# An antibody Fv against a muconolactone isomerase domain protein

The starting design is an antibody Fv that sits on a largely helical face of a muconolactone isomerase domain-containing protein from Sphingobacteriales bacterium UPWRP_1. Every structure and outcome here is a computed prediction, and none has been tested by experiment.

Target sequence: MSLYMIDIQLPDDFTPDFIELIPYQRAHIDQLMNNGKVVSYSLAANRSKLWVIIDADNRREVYDILSGFPIFDYIKPIVSELAFHNHAEHGLLQFSLN

Starting Fv: VH: EVQLVESGGGLVQPGGSLRLSCAASGFTISEYSMSWVRQAPGKGLEWVATILHVDDFEYYLDSVKGRFTISRDSSKNTLYLQMNSLRAEDTAVYYCAPNAGGYFAYWGQGTLVTVSS VL: DIQMTQSPSSLSASVGDRVTITCKASQNINLNLAWYQQKPGKAPKTLIYLANKLQTGVPSRFSGSGSGTDFTLTISSLQPEDFATYFCLQTVQLPLTFGQGTKVEIK

In silico complex, binder last:
């Protein structure tokens, strides 16, 4: 199991076809979060970039997940394997002391 | 204007090899995932292989995996399909197409591969 | 793998008829369905993309509808040039899969 950072440059111009896909992309990535395959995703305030952290067994699974994105043909993701990913969690001290 | 020109088809015996080419113009081939699709005479369309625009990762139809290799040369704006260990069931017209916007917007004219004794 | 099932496999119709072809996916494919027309000896031609969007240069008598698993191609008034085989394609998941095709014959 490894974590992968996906750096996605979004299109400069949001065409009507791309815009129609956004709700489907949102629903799809939210489902992947519910399944534990997407750990987190973040959108830049100016909507120029999307960052996604994927939990996958190998790089093939990362490409399987990315190629299923509704917006996949409009983006050119950069895939980087992570050594680690840390984030702040509420309740961490209670969990860690148990 | 987008154009795709397939070439390299022909008659080959079972077990033989062919290399198909798809010369693209009007767009940059490395910006899109590219696919090969085939059609046996009188039959439907069958996807064969895709090379992703992300890290050139390759996908293959199970029946061709290990025998066919998809590749591209960005400097020549050309897609390739190396076909080894050809079988009679590989006989088809082979088309190339970019995966653009969730569909194949443009198709080449196709090149015929005939595998026969 | 996602299976695409078209119906009917073939049909005969008269010029002016309304023709409906359906395509069913074995699992949700959102809007990632395209319709292609193919005439004998020719490469496929795009009619509809994203389930319901008409490709540039395609006559308005063609329309697509549906989302999820059930999709429909409609020809509102069949013309002689519409004699062809029609295919649907899903592009949400590799391997990409086509419907088996629907042959439209004009009487």
């Amino acid at each position: 199991m490894s974590l992968y950072m996906i750096d996605i440059q979004l299109p400069d111009d949001f065409t009507p076809d791309f815009i129609e896909l956004i709700p489907y992309q949102r629903a799809h990535i939210d489902q992947l979060m519910n399944n534990g395959k997407v750990v987190s995703y973040s959108l830049a305030a100016n909507r120029s970039k999307l960052w996604v952290i994927i939990d996958a067994d190998n790089r093939r699974e990362v490409y399987d997940i990315l190629s299923g994105f509704p917006i996949f043909d409009y983006i050119k993701p950069i895939v980087s394997e992570l050594a680690f990913h840390n984030h702040a969690e509420h309740g961490l001290l209670q969990f860690s002391l148990n | 204007e987008v154009q795709l020109v397939e070439s390299g088809g022909g008659l080959v015996q079972p077990g033989g090899s062919l290399r198909l080419s798809c010369a693209a113009s009007g767009f940059t081939i490395s910006e899109y995932s590219m696919s090969w699709v085939r059609q046996a005479p009188g039959k439907g369309l069958e996807w064969v292989a895709t090379i992703l625009h992300v890290d050139d990762f390759e996908y293959y139809l199970d029946s061709v995996k290990g025998r066919f290799t998809i590749s591209r040369d960005s400097s020549k704006n050309t897609l390739y399909l190396q076909m080894n260990s050809l079988r009679a069931e590989d006989t088809a017209v082979y088309y190339c197409a970019p995966n653009a916007g969730g569909y194949f917007a443009y198709w080449g004219q196709g090149t015929l591969v005939t595998v026969s004794s | 793998d996602i299976q695409m099932t078209q119906s009917p496999s073939s049909l005969s119709a008269s010029v002016g008829d309304r023709v409906t072809i359906t395509c069913k996916a074995s699992q949700n494919i959102n809007l990632n369905l395209a319709w292609y027309q193919q005439k004998p000896g020719k490469a496929p031609k795009t009619l509809i993309y994203l389930a319901n969007k008409l490709q540039t240069g395609v006559p308005s008598r063609f329309s697509g509808s549906g989302s999820g698993t059930d999709f429909t191609l409609t020809i509102s008034s069949l013309q002689p040039e519409d004699f062809a085989t029609y295919f649907c394609l899903q592009t949400v998941q590799l391997p990409l899969t086509f419907g088996q095709g629907t042959k439209v014959e004009i009487k």

Binder residues are marked HC (heavy chain) or LC (light chain), and unmarked residues belong to the target. Numbering runs sequentially along each chain and follows no antibody scheme.

CDR-H2 covers Tyr63 and Phe72, with HC His53 hydrogen-bonding to the backbone of Phe72 and Ile75, and HC Asp55 forming a salt bridge with Arg59. The backbone of HC Gly101 and HC Gly102 in CDR-H3 bonds to Asp73. CDR-L1 lies against Tyr24, while LC Lys53 pairs with Asp17 and Glu20.

## Trial 1: HC Ser33→Tyr + LC Leu31→Gly

HC Ser33→Tyr + LC Leu31→Gly likely disfavors complex formation relative to the start. The new CDR-H1 ring rests on Ser67 and Phe72, which the serine only grazed, but the glycine gives up the leucine's packing against Glu20 and Tyr24. The pose shifts, and HC Gly102 loses its bond to Asp73. Either mutation could be responsible.

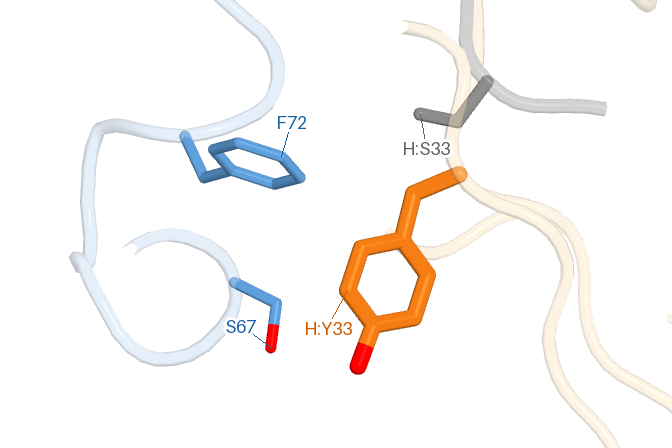
HC Ser33→Tyr beside Ser67 and Phe72, with the old side chain gray, the new one orange and target residues blue. Throughout, dashed lines are the polar contacts of just the one model drawn; the text counts only contacts that most of the models share.

## Trial 2: LC Asn30→Tyr

Carrying LC Asn30→Tyr, the binder is predicted to outperform the running best. The asparagine in CDR-L1 lay against Tyr24; in a shifted pose, the tyrosine reaches His28, Gln31 and Leu32 and hydrogen-bonds to Asn35. A broad ring with a polar tip plausibly suits this mixed surface. The mutation is kept.

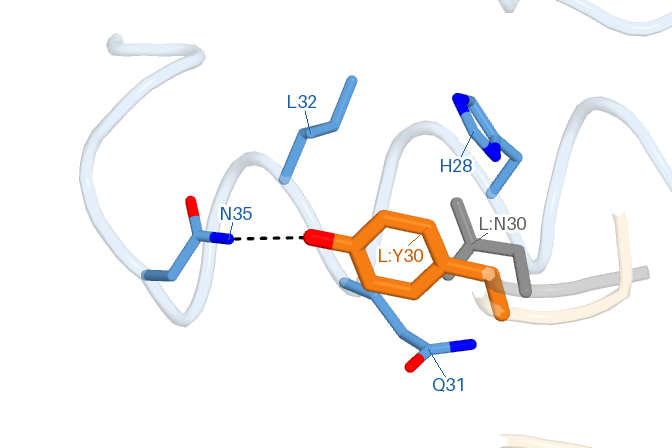
LC Asn30→Tyr with His28, Gln31, Leu32 and Asn35, the old binder laid onto the new pose.

## Trial 3: LC Val92→Phe

With LC Val92→Phe, predicted affinity slips. The valine in CDR-L3 only skims the target, whereas the phenylalanine presses against His28 and Leu32. LC Tyr30 loses its contact with His28, which suggests that the two rings compete for one patch.

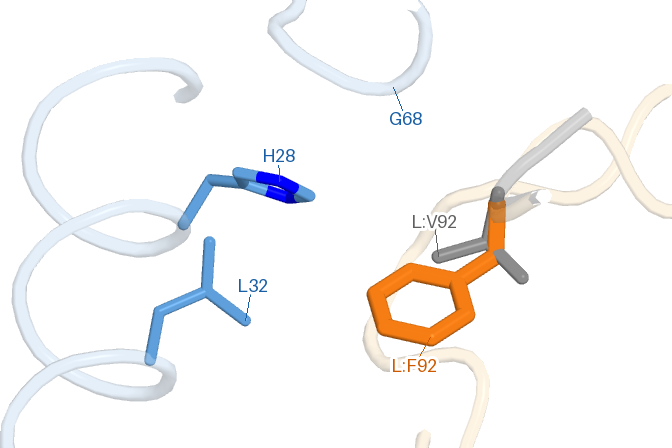
LC Val92→Phe near His28, Leu32 and Gly68.

## Trial 4: HC Asp55→Tyr

HC Asp55→Tyr likely works against complex formation. The tyrosine still lies against Tyr63, but the aspartate's hydrogen bond to that residue and its salt bridge with Arg59 are gone. Ring contact apparently cannot replace these polar interactions.

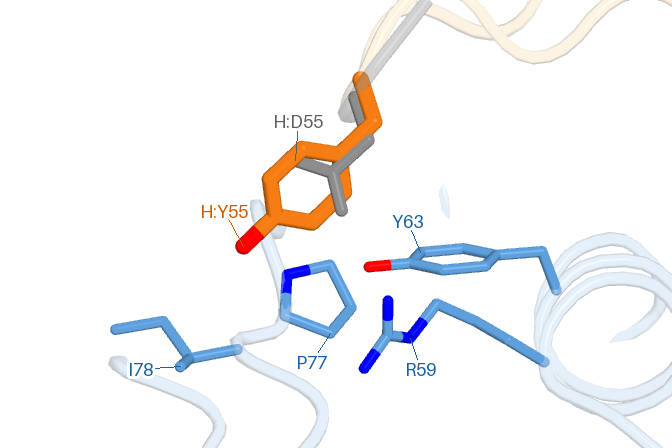
HC Asp55→Tyr among Arg59, Tyr63, Pro77 and Ile78.

## Trial 5: LC Asn28→Asp + LC Thr91→Ser

The binder with LC Asn28→Asp + LC Thr91→Ser roughly matches the running best in predicted binding. Before and after, LC position 28 merely brushes Gln31, and LC position 91 brushes Ser67 and Gly68. Such peripheral sites seem to tolerate modest changes. Neither mutation is kept.

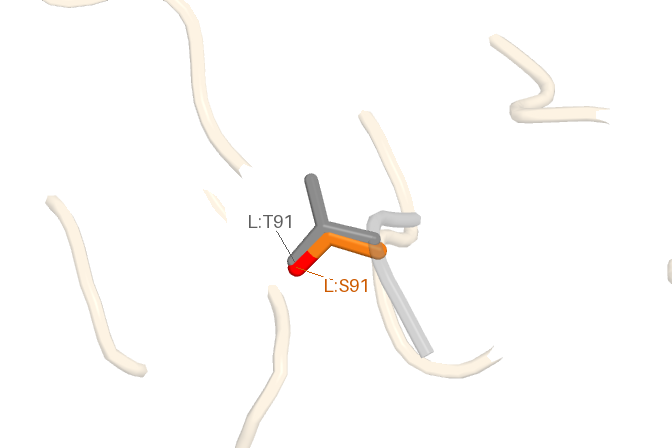
LC Thr91→Ser, with no target residue close enough to be drawn.

## Trial 6: LC Tyr30→Asn + LC Leu50→Val

When LC Tyr30→Asn + LC Leu50→Val is made, predicted affinity falls steeply. The reversion removes the ring's contacts from His28 to Asn35. In CDR-L2, the leucine had settled against Tyr24 and Pro70, while the shorter valine hardly reaches Leu21. The reversion fits trial 2, but the valine's share of the loss is unknown.

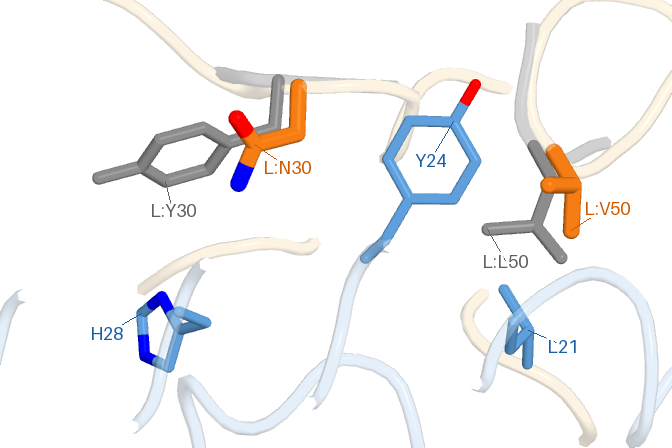
LC Tyr30→Asn + LC Leu50→Val with Leu21, Tyr24 and His28, the old binder laid onto the new pose.

## Trial 7: HC Phe57→Val + HC Asn99→Gln

HC Phe57→Val + HC Asn99→Gln likely favors complex formation. The valine keeps the phenylalanine's contact with Tyr63 but lets go of Arg60, and HC position 99 stays at the fringe of Asp73. HC Tyr59 now leans on Asp64, while HC Asp55 loses its salt bridge. These contacts do not readily explain the gain. Both mutations are carried forward.

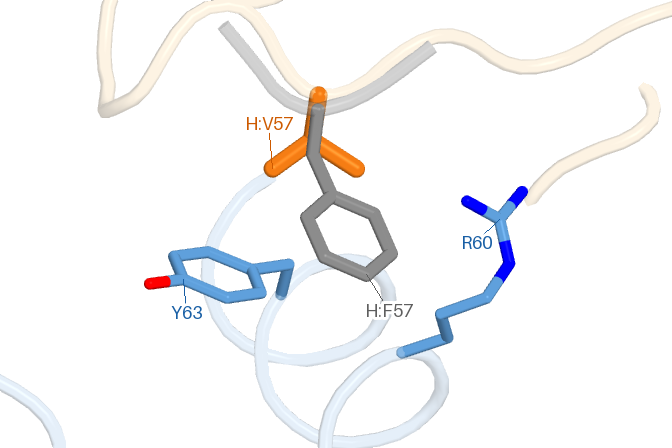
HC Phe57→Val beside Arg60 and Tyr63.

## Trial 8: LC Leu31→Asn + LC Lys53→Arg

Bearing LC Leu31→Asn + LC Lys53→Arg, the binder is predicted to underperform the running best. The asparagine stays against Tyr24. The lysine paired with Glu20 and lay along Tyr24; the arginine bridges Asp17 and Glu20 but leaves that ring. Elsewhere, LC Leu94 loses its hold on Asp64.

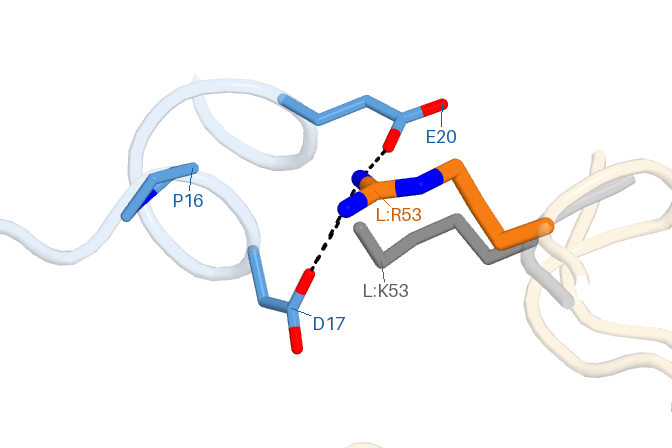
LC Lys53→Arg with Pro16, Asp17 and Glu20, the old binder laid onto the new pose.

## Trial 9: LC Leu31→Asn

With LC Leu31→Asn alone, predicted affinity is essentially preserved. Contact with Tyr24 loosens at little apparent cost, which points to the arginine as the likely liability in trial 8. The running best is unchanged.

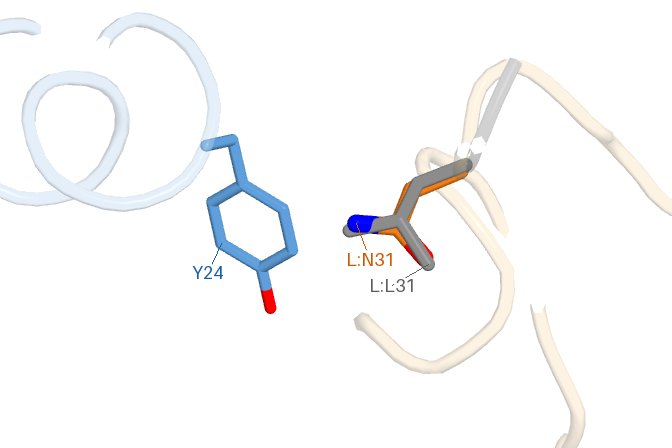
LC Leu31→Asn beside Tyr24.

## Trial 10: HC Asp55→Gly + LC Val92→Phe

HC Asp55→Gly + LC Val92→Phe likely disfavors complex formation strongly. The glycine backbone bonds to Arg59, but the aspartate's hydrogen bond and packing with Tyr63 disappear. The phenylalanine takes over His28 and Leu32 from LC Tyr30, so both chains probably suffer.

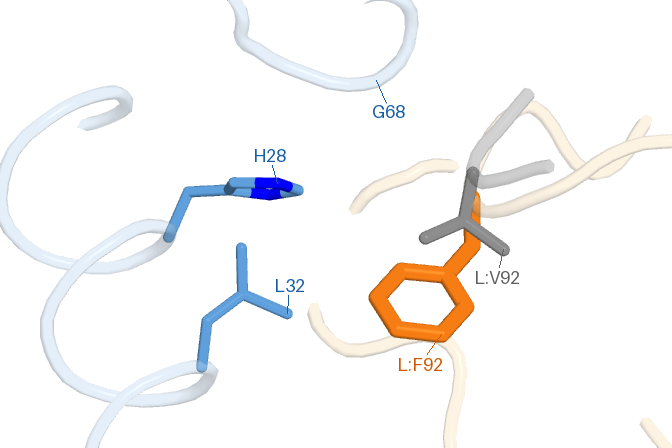
LC Val92→Phe with His28, Leu32 and Gly68.

## Trial 11: HC Gly102→Arg

The HC Gly102→Arg variant is predicted to bind about as well as the running best. Where the glycine had no lasting contact, the arginine forms a salt bridge with Asp73 and bonds to the Ser67 backbone. However, the pose shifts and HC Gly101 loses its bond to Asp73, so gains and losses may cancel. The glycine stays.

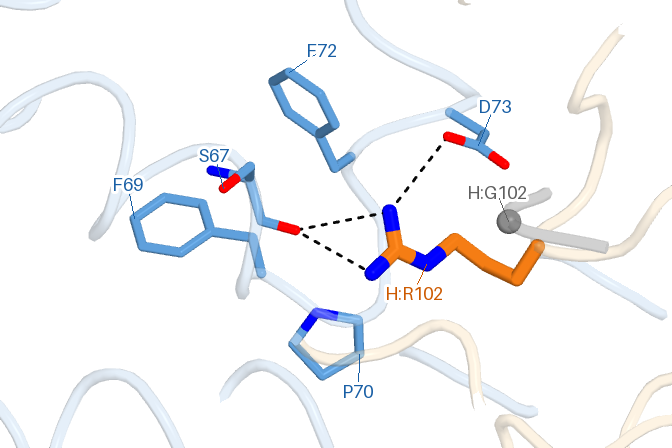
HC Gly102→Arg with Ser67, Phe69, Pro70, Phe72 and Asp73, the old binder laid onto the new pose.

## Trial 12: HC Asp55→Gly + LC Lys53→Arg

On making HC Asp55→Gly + LC Lys53→Arg, predicted affinity drops. The glycine all but loses Tyr63. The arginine engages Asp17, Glu20 and the Pro16 backbone, again abandoning Tyr24, and LC Leu50 comes off Pro70. The added charge pairing does not appear to offset these losses.

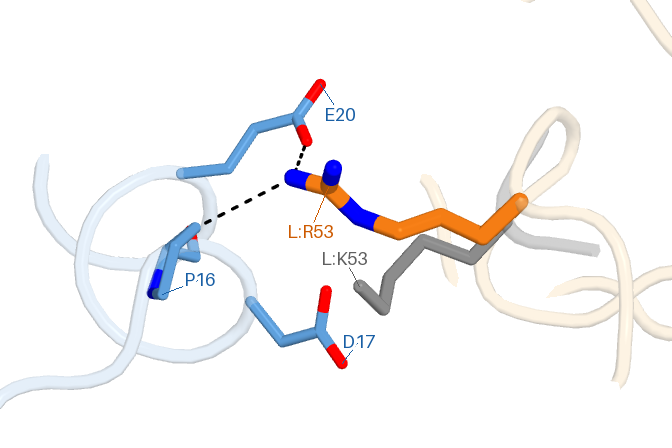
LC Lys53→Arg near Pro16, Asp17 and Glu20, the old binder laid onto the new pose.

## Trial 13: LC Val92→Phe + LC Leu94→Phe

LC Val92→Phe + LC Leu94→Phe likely hinders complex formation. LC Phe92 meets His28 and Gly68, and LC Tyr30 loses Leu32. LC Phe94 rests on Ser67, giving up the leucine's packing and backbone bond with Asp64. Crowding of LC Tyr30 is again plausible, though the second ring's effect cannot be separated.

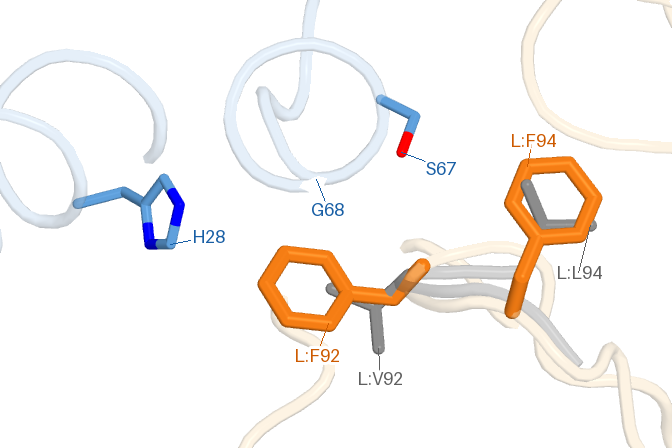
LC Val92→Phe + LC Leu94→Phe with His28, Ser67 and Gly68, the old binder laid onto the new pose.

## Trial 14: HC Tyr32→Arg + HC Ser33→Tyr

With HC Tyr32→Arg + HC Ser33→Tyr, the binder is predicted to fall far short of the running best. Neither original CDR-H1 residue held the target firmly, and the mutant cannot be placed reliably enough to read its contacts. HC Tyr33 also featured in trial 1, which makes it suspect, but it is never tested alone.

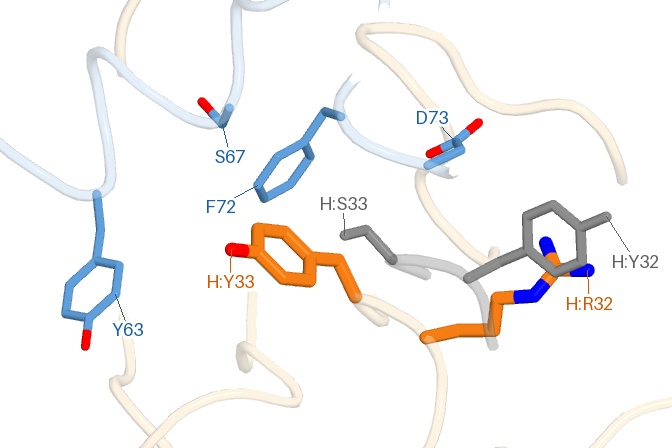
HC Tyr32→Arg + HC Ser33→Tyr with Tyr63, Ser67, Phe72 and Asp73.

## Trial 15: HC Gly101→Ile + LC Lys53→Phe

Where HC Gly101→Ile + LC Lys53→Phe is introduced, predicted affinity drops sharply. The isoleucine loses the glycine's backbone bond to Asp73. The phenylalanine covers Glu20, Leu21 and Tyr24 but cannot form the lysine's salt bridge, and LC Leu50 leaves Tyr24. Each mutation removes a partner from an acidic residue, a plausible cause of the loss.

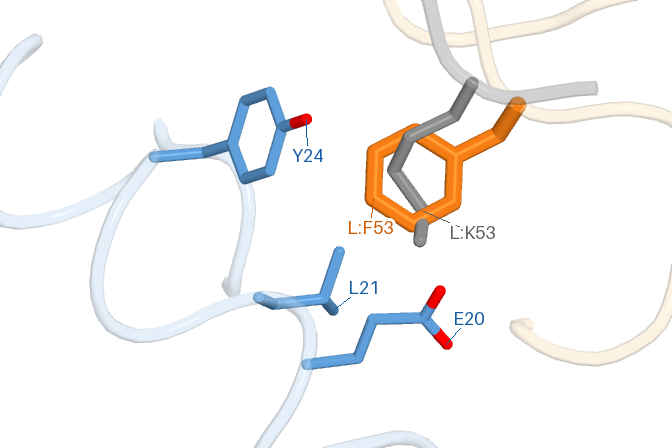
LC Lys53→Phe against Glu20, Leu21 and Tyr24.

## Trial 16: LC Leu31→Asn + LC Asn32→Ile

LC Leu31→Asn + LC Asn32→Ile likely promotes complex formation. LC Asn31 keeps contact with Tyr24, while the isoleucine trades a hydrogen bond to the Gly68 backbone for nonpolar contact with Leu21 and Pro70. The pose shifts, and HC Gln99 now bonds to Asp73. Since LC Leu31→Asn alone was neutral, the isoleucine is the probable source of the gain. Both are kept.

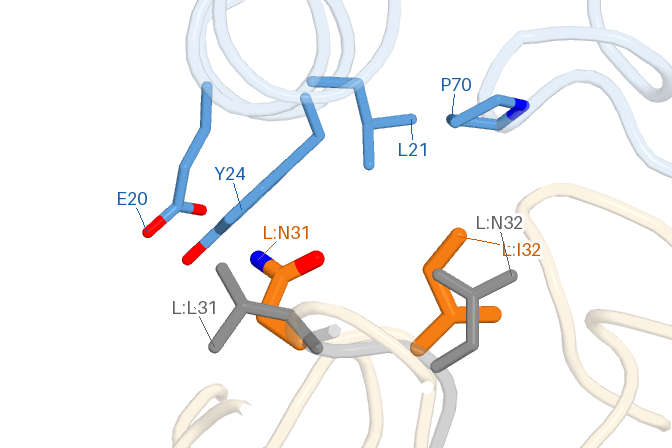
LC Leu31→Asn + LC Asn32→Ile with Glu20, Leu21, Tyr24 and Pro70, the old binder laid onto the new pose.

## Trial 17: HC Leu52→Tyr + LC Tyr30→His

Carrying HC Leu52→Tyr + LC Tyr30→His, the binder trails the running best by a wide margin in predicted binding. HC Tyr52 retains the leucine's contact with Phe72 and adds a hydrogen bond to Ser67. LC Tyr30 now spans Tyr24, His28 and Pro70, and the shorter histidine loses both packing and hydrogen bonding with His28. That loss may matter, as may the extra bulk in CDR-H2.

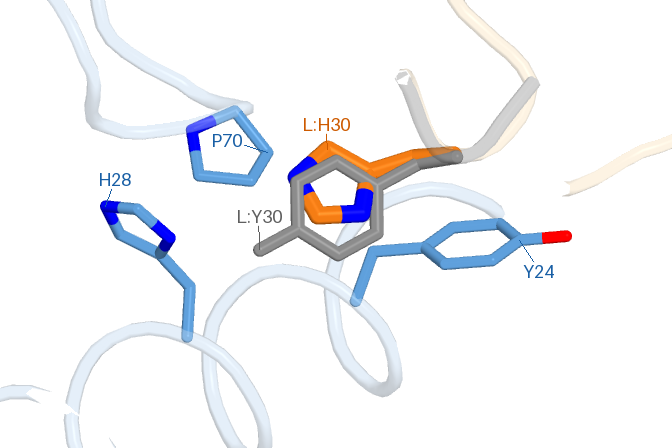
LC Tyr30→His with Tyr24, His28 and Pro70.

## Trial 18: HC Asp55→Asn + LC Ile32→Val

With HC Asp55→Asn + LC Ile32→Val, predicted affinity declines. The asparagine preserves the aspartate's contacts with Tyr63, though not its charge. The valine loses Pro70 and scarcely reaches Leu21. Reduced nonpolar contact is the visible change, but the lost charge near Arg59 may contribute.

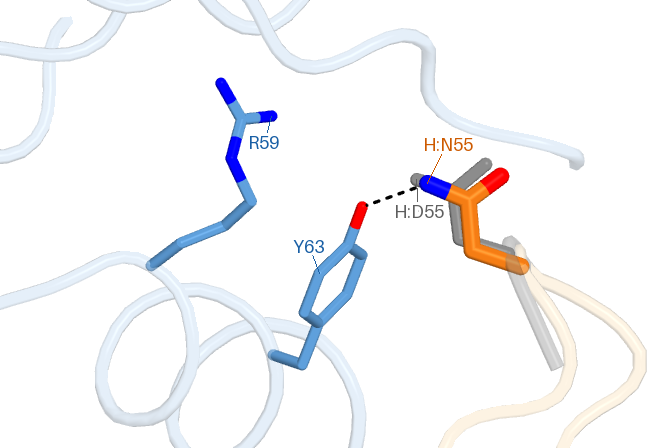
HC Asp55→Asn beside Arg59 and Tyr63.

## The best design

The best design comes from trial 16 and carries HC Phe57→Val + HC Asn99→Gln + LC Asn30→Tyr + LC Leu31→Asn + LC Asn32→Ile. It is predicted to bind far better than the start, with a confidently modelled interface.

Final Fv: VH: EVQLVESGGGLVQPGGSLRLSCAASGFTISEYSMSWVRQAPGKGLEWVATILHVDDVEYYLDSVKGRFTISRDSSKNTLYLQMNSLRAEDTAVYYCAPQAGGYFAYWGQGTLVTVSS VL: DIQMTQSPSSLSASVGDRVTITCKASQNIYNILAWYQQKPGKAPKTLIYLANKLQTGVPSRFSGSGSGTDFTLTISSLQPEDFATYFCLQTVQLPLTFGQGTKVEIK

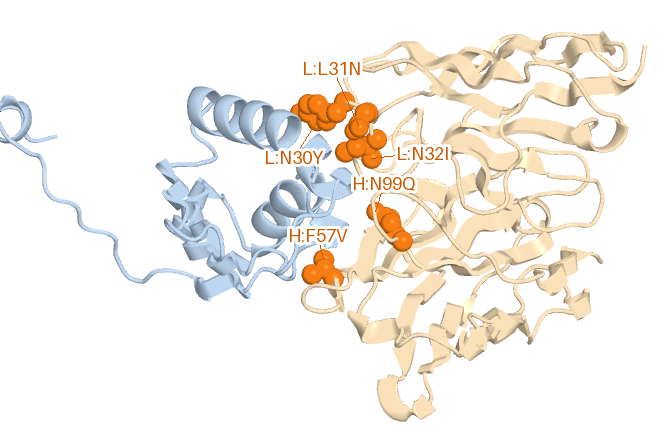
The whole final complex, with the target pale blue, the binder pale orange and side chains that differ from the start as orange spheres.

## What this target wants

On the light chain, the predictions favor tyrosine at LC position 30, long enough to reach His28, and a nonpolar side chain of isoleucine's size at LC position 32, against Leu21 and Pro70. Lysine at LC position 53 suits Asp17 and Glu20, while LC position 31 accepts leucine or asparagine.

On the heavy chain, they favor nonpolar cover of Tyr63 and Phe72 by HC Leu52, HC Val54 and HC Val57, alongside the backbone bonds made by HC His53 and the hydrogen bond from HC Asp55 to Tyr63. Asp73 is met by HC Gln99 and the glycine backbone of CDR-H3.

The predictions argue against phenylalanine at LC position 92 and against replacing HC Asp55. From paired mutations only, they also caution against replacing LC Lys53 or enlarging HC Ser33, HC Leu52 or HC Gly101. A new contact seems to help little when it displaces one the binder already makes.